A binder for this HTH luxR-type domain-containing protein from the PVC group faced a mixed chemical problem. The site combined helices, where nonpolar side chains lay among charged ones, with an acidic loop whose backbone offered hydrogen bonds. Covering such a surface meant burying the nonpolar patches while finding partners for polar groups deprived of water.

Target sequence: MKQRVLLQVGESSDGEVPPDLTLLSNRELEVFQLIGRGRQTREIADSLNLSVKTIETYRGNIKAKLKLDTSTDLICRAVRWAVEQGLQ

Starting nanobody (VHH) sequence: EVQLVESGGGLVQAGESLRLSCAASGSISDALQLGWYRQPPGKQREGVAAIDIFGDLIYAESVKGRFAISKANAKNTVYLQMNSLRPEDTAVYYCKVIHRRRIYWGQGTQVTVSS

Structure prediction before any mutation:
Amino acid sequence: MKQRVLLQVGESSDGEVPPDLTLLSNRELEVFQLIGRGRQTREIADSLNLSVKTIETYRGNIKAKLKLDTSTDLICRAVRWAVEQGLQ
Amino acid sequence: EVQLVESGGGLVQAGESLRLSCAASGSISDALQLGWYRQPPGKQREGVAAIDIFGDLIYAESVKGRFAISKANAKNTVYLQMNSLRPEDTAVYYCKVIHRRRIYWGQGTQVTVSS
């Protein structure tokens, strides 16, 4: 298992989030982060004081912008970003 | 653009405490993430502690129970209280802020813990 691909995350220079994530709105990126922390849609909705339907809309928009086909793909990408940040 | 300046590092004995501060040049109240990272001598930078947009606190397992992250939005400042310090906590400590899809880093502050 090769777990060292992500070791240089957070070098000492400013920058942007990964290029694909720059396509997300601020709110979409917030939702995306919570998905990467393992929060379910209902939990995210409660945290943001929004409806479940609104969170499902954000999830759909994120998948479209990141060209992801399934909810599993979305979760995997979000988890990858959390791991890249070095705090999981 | 946000600039971050860490302070509070220094040389201490094992078992002692330090409090790090990170002053931001702009508001941090809506930051996606606020965090502290460290780079031990000869090692890669690793995460220490973070606060997400909802105030949830995240800690590396090696520092749980010893370190505490906090923030003061009115002062645009993030803190790291480091208690029960050990020689392996020796590192350059960096503040990180993620705000609106941008990642900002401080220049770092040295923490050295002697046995």

All structures and binding effects described here were computed, and none was measured. Numbering runs sequentially along each chain rather than by an antibody scheme. Each candidate was made from, and compared with, the best design so far, called the incumbent.

## Candidate 1

I53G+R100P was strongly disfavored by the calculation. Binder I53 in CDR2 had rested against target E30, and R100 in CDR3 against target N26. Glycine removes a side chain and proline restricts the backbone, so either might have disturbed its loop, but no reliable pose emerged to show how.

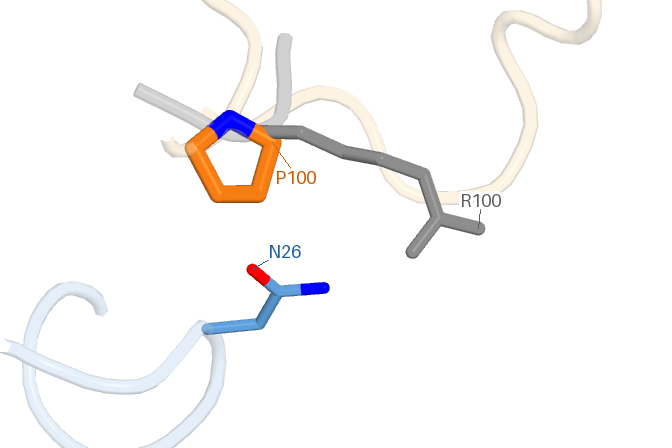
R100P is shown near target N26, with the old side chain gray, the new one orange and the target blue. Dashes in these pictures mark polar contacts in a single prediction; some don't hold up in repeat predictions, and the text doesn't count them.

## Candidate 2

The predicted effect of I58Y+R101Y was strongly negative. Binder I58 had touched target R37 and L87, while R101 had hydrogen-bonded to target N26 and the backbones of V17 and L24. The rings may have fitted poorly, although the new complex was too uncertain to inspect.

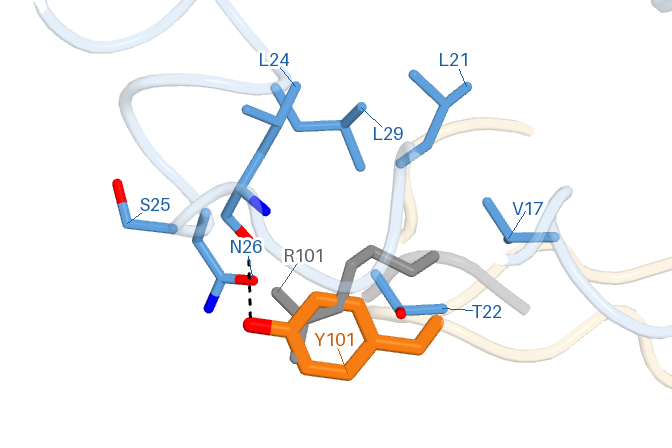
R101Y is shown among target residues including V17, T22, L24 and N26.

## Candidate 3

With D52L+R100D, predicted affinity increased greatly, and this candidate became the incumbent. Binder position 52 gave up a salt bridge with target R37 and packed against target Q33 instead. At binder position 100, simple contact with target N26 became a hydrogen bond.

Leucine costs less to remove from water than aspartate, which may have outweighed the lost ion pair, and a carboxylate suits the amide of asparagine. Neither substitution was tested alone, so the credit could not be divided.

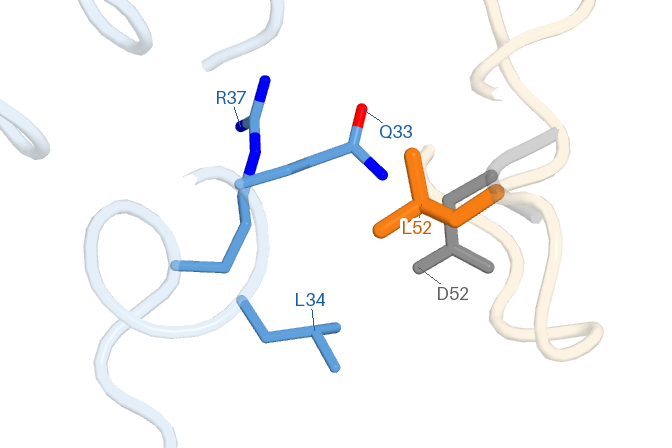
D52L is shown beside target Q33, L34 and R37.

## Candidate 4

F54L+D56S+D100F+I103L was far inferior by the score. The binder shifted, and its position 56 traded a salt bridge with target R39 for hydrogen bonds to target E30, which L54 also contacted. Binder F100 lost the bond to target N26 and found no steady partner, whereas L103 kept the old loop contacts. Losing the two carboxylates plausibly contributed.

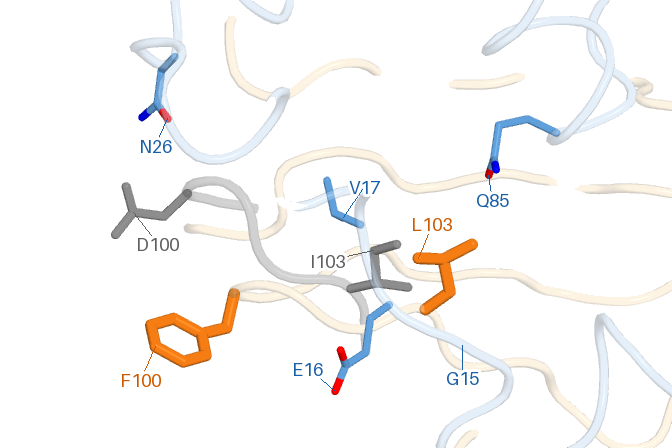
I103L and D100F are shown with target G15, E16, V17, N26 and Q85.

## Candidate 5

The calculation disfavored L32F+I58L+I98Y+R101G. Binder L32 had nestled among target L29, E30, Q33 and W81, but the nanobody now adopted a different pose, with F32 against target T72 and I75. Binder L58 and Y98 also changed partners, and G101 lacked the arginine's bonds to the target. These contacts described another binding mode and said little about any single substitution.

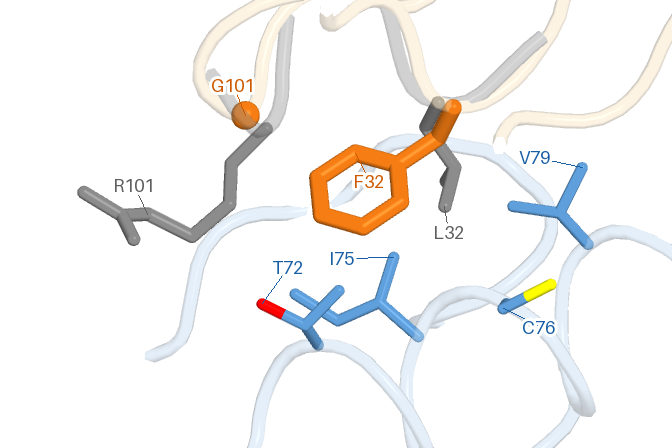
L32F and R101G are shown with target T72, I75, C76 and V79, with the old binder laid onto the new pose.

## Candidate 6

Predicted affinity decreased sharply with L32V+R101D+I103Y+Y104Q, and no dependable pose was found. Binder R101 and I103 had paired their backbones with target V17 and G15. Aspartate reversed a charge near this acidic loop and tyrosine added bulk, either of which might have disrupted the pairing.

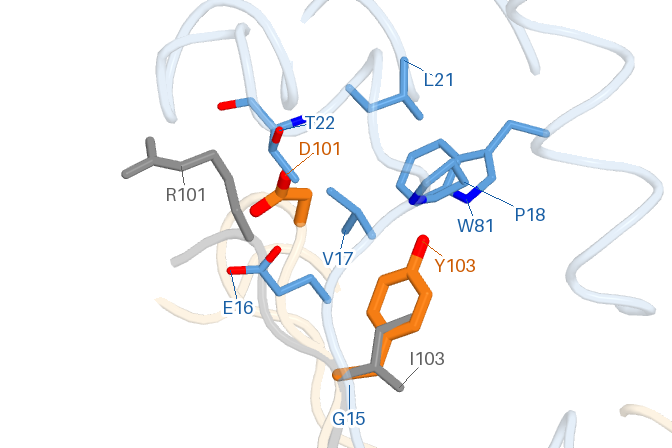
R101D and I103Y are overlaid on the earlier pose near target G15, E16, V17 and T22.

## Candidate 7

L32D+I58V had a large negative predicted effect, and the binder could not be placed with confidence. In the old pose, binder D32 would have brought a charge against nonpolar target L29 and W81, a likely penalty. Valine also shortened the side chain that had reached target R37 and L87.

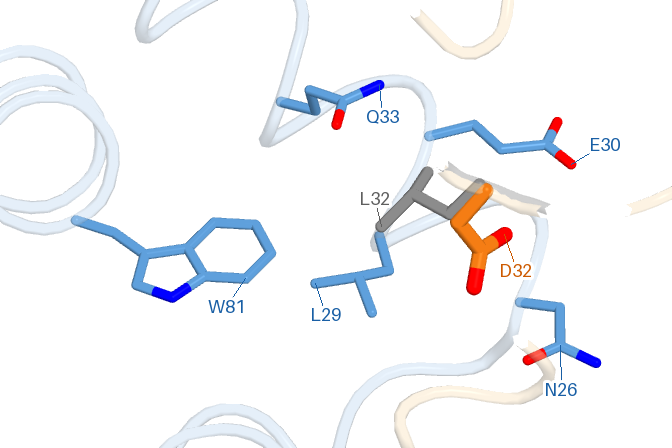
L32D is overlaid on the earlier pose among target L29, E30, Q33 and W81.

## Candidate 8

F54V+D56E was superior by the score and replaced the incumbent. Binder V54 kept the contact with target L34 and added target S47. Where binder D56 had formed a salt bridge with target R39 alone, E56 engaged both R37 and R39. Glutamate's extra methylene probably supplied the reach, although valine may have shared in the gain.

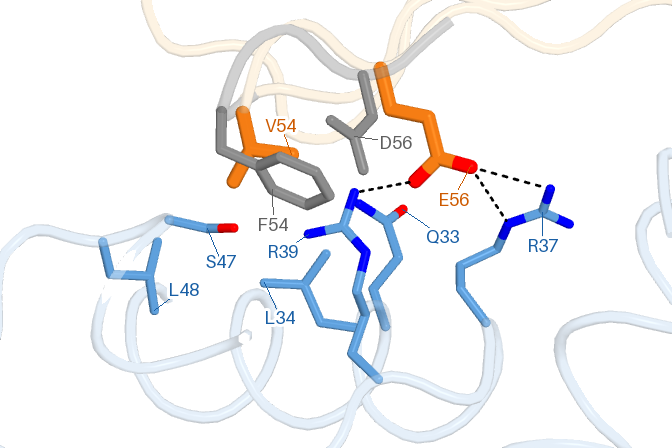
F54V and D56E are shown with target L34, R37, R39, S47 and L48.

## Candidate 9

Q33L+D100N was heavily disfavored by the calculation. Binder position 33 exchanged a hydrogen bond to target Q85 for packing against target L87. Binder N100 lacked the old charge but still bonded to target N26, while neighboring R101 switched a hydrogen bond from the target L24 backbone to N26. These modest changes did not explain so large a decline.

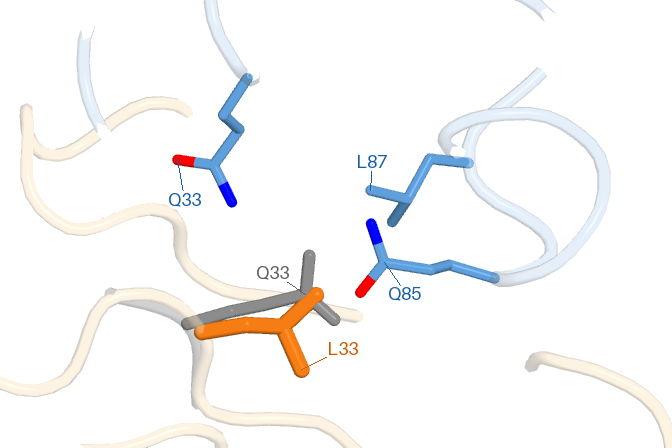
Binder Q33L is shown near target Q33, Q85 and L87.

## Candidate 10

I53H+R102N left predicted affinity essentially unchanged, so the incumbent stayed. Binder H53 added a hydrogen bond to target E30, but N102 lost the salt bridge to target E16 and only grazed the loop. The gain and loss may have cancelled, or both may have mattered little.

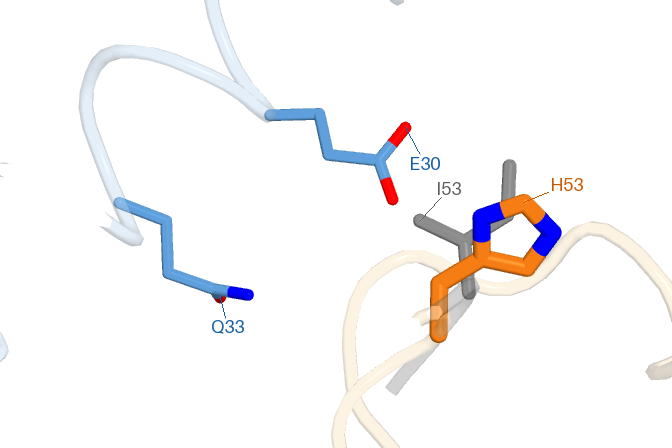
I53H is shown beside target E30 and Q33.

## Candidate 11

For V54I+E56D, the predicted effect was negative. Binder I54 extended its packing to target L48, but D56 retained only the salt bridge with target R39. Losing the bridge to R37 mirrored candidate 8 and supported the inference that the longer acid suited this arginine pair, although position 54 had again changed too.

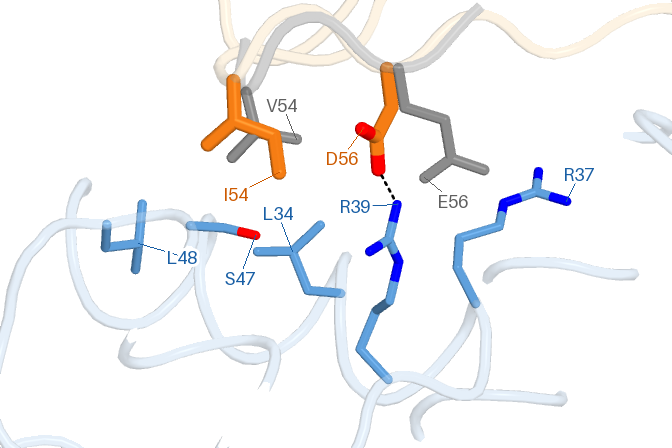
V54I and E56D are shown with target L34, R37, R39, S47 and L48.

## Candidate 12

Y59N+K96A+R102F+Y104F proved far inferior by the score and yielded no trustworthy pose. Binder Y59 and K96 had scarcely met the target, whereas R102 had paired with target E16 and Y104 had leaned on target D14. Removing two positive charges may have reduced attraction to the acidic loop.

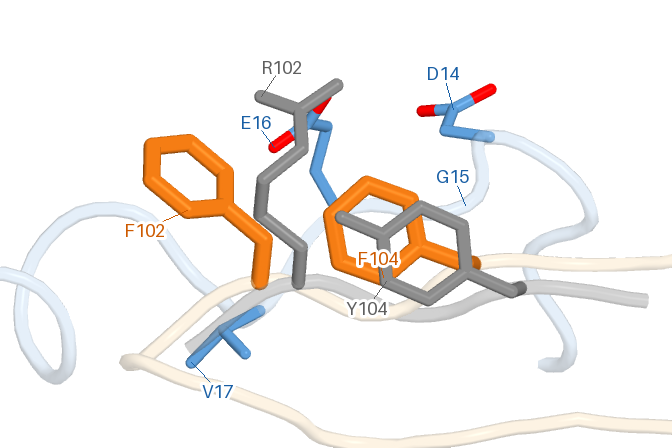
R102F and Y104F are shown along target D14, G15, E16 and V17.

## Candidate 13

R101S+I103T greatly decreased predicted affinity, leaving the pose unresolved. Serine was probably too short to replace the bond from binder R101 to the target L24 backbone. Threonine offered less nonpolar surface than binder I103 had laid against target E16 and V17.

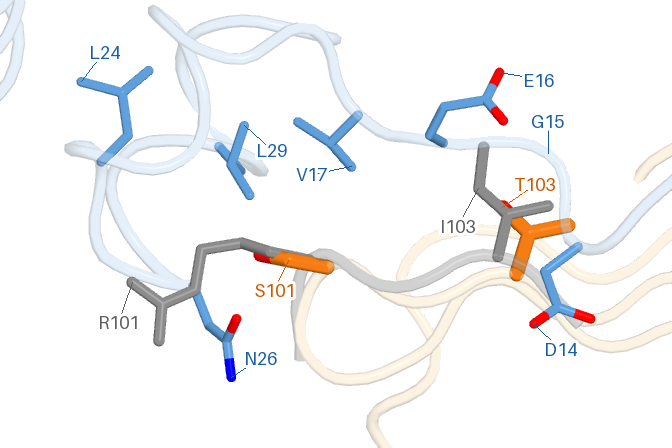
R101S and I103T are shown with target G15, E16, V17 and L24.

## Candidate 14

The calculation favored Q33S+L34A+I53S+R101K, and all four substitutions were carried forward. Binder S53 hydrogen-bonded to target E30, giving that carboxylate a polar partner in place of isoleucine. Binder K101 preserved the positive charge and the bonds to the target V17 and L24 backbones, while adding packing against V17 and T22.

Binder S33 lost the hydrogen bond to target Q85, and binder position 34 had no steady target contact before or after. Elsewhere, binder I98 settled against target W81. The added packing and the serine bond may have helped, but no contribution was isolated.

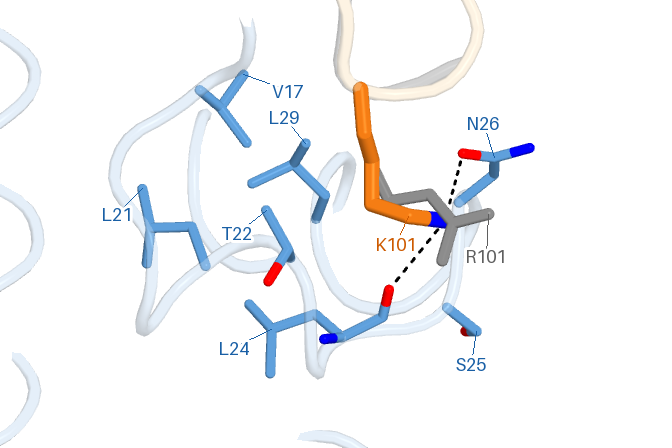
R101K is shown among target V17, T22, L24 and N26.

## Candidate 15

A50Y+V54N+E56D+I103N had a strongly negative predicted effect, and no reliable complex was obtained. Polar asparagines replaced binder V54, which had covered target L34, S47 and L48, and binder I103, which had met target E16 and V17. Poorer packing was a plausible cause, as were the shorter acid and crowding by tyrosine near target L87.

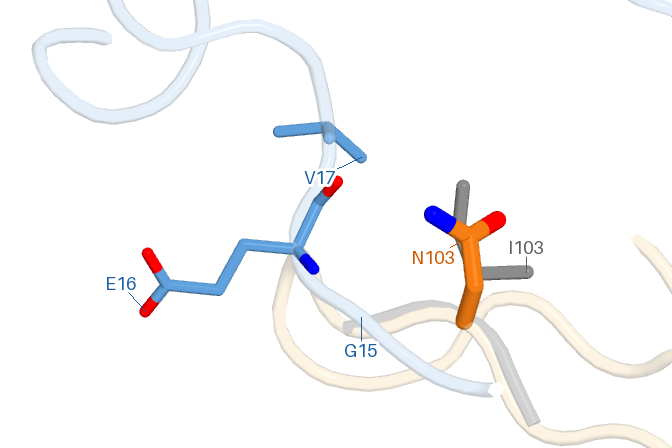
I103N is overlaid on the earlier pose beside target G15, E16 and V17.

## Candidate 16

With V54Y+K101Q+R102H+I103K, predicted affinity fell steeply. Binder Q101 gained hydrogen bonds to target S25 and N26, and H102 packed against the loop. However, binder Y54 lost target L48, K103 lost target E16 and V17, and I98 left target W81. The extra polar contacts apparently did not make up for the lost packing.

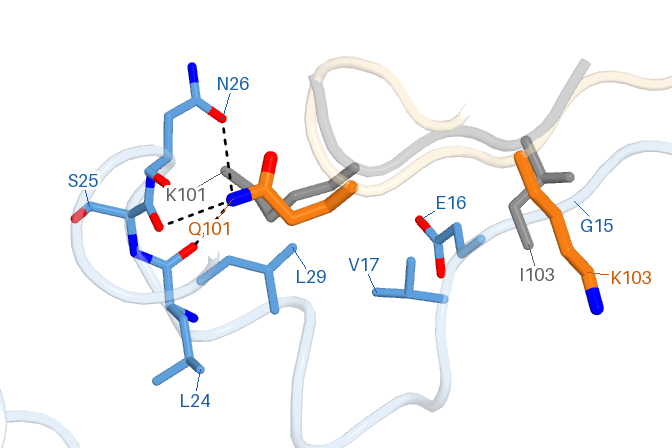
K101Q and I103K are shown with target G15, E16, V17, S25 and N26.

## The resulting design

Candidate 14 was the best overall, far superior to the start by the score and with a confidently predicted interface. It carried Q33S+L34A+D52L+I53S+F54V+D56E+R100D+R101K.

Final sequence: EVQLVESGGGLVQAGESLRLSCAASGSISDALSAGWYRQPPGKQREGVAAILSVGELIYAESVKGRFAISKANAKNTVYLQMNSLRPEDTAVYYCKVIHDKRIYWGQGTQVTVSS

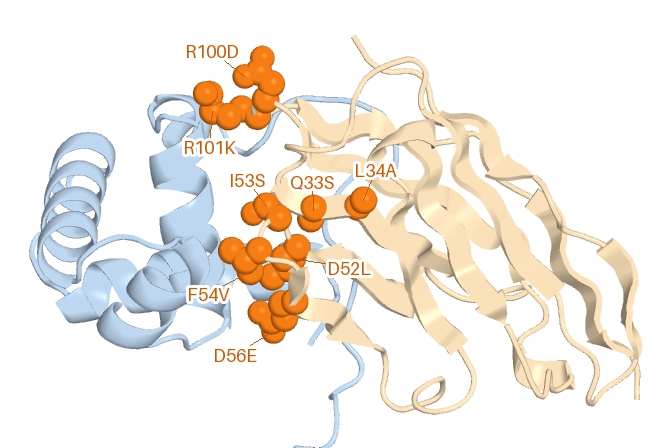
The whole complex is shown with the target pale blue, the binder pale orange and side chains differing from the start as orange spheres.

Over the target's helices, the predictions favored aliphatic binder side chains: L32 against target L29 and W81, L52 against target Q33 and R37, V54 against target L34 and L48, and I58 against target R37 and L87. Around these they favored matched polar groups, with binder S53 bonding to target E30, D100 to target N26, and the long acid E56 spanning target R37 and R39. Along the target's loop, they favored a long cation at binder position 101 and isoleucine at 103, both making backbone hydrogen bonds. Unchanged framework residues, including Y37 and W105, extended the interface.

Because substitutions always came in groups, the warnings remained tentative. The predictions disfavored every candidate that replaced binder L32, I58 or I103, removed the positive charge at 101, or shortened E56. They argued against giving up well-fitted nonpolar packing or a paired charge merely to add hydrogen bonds.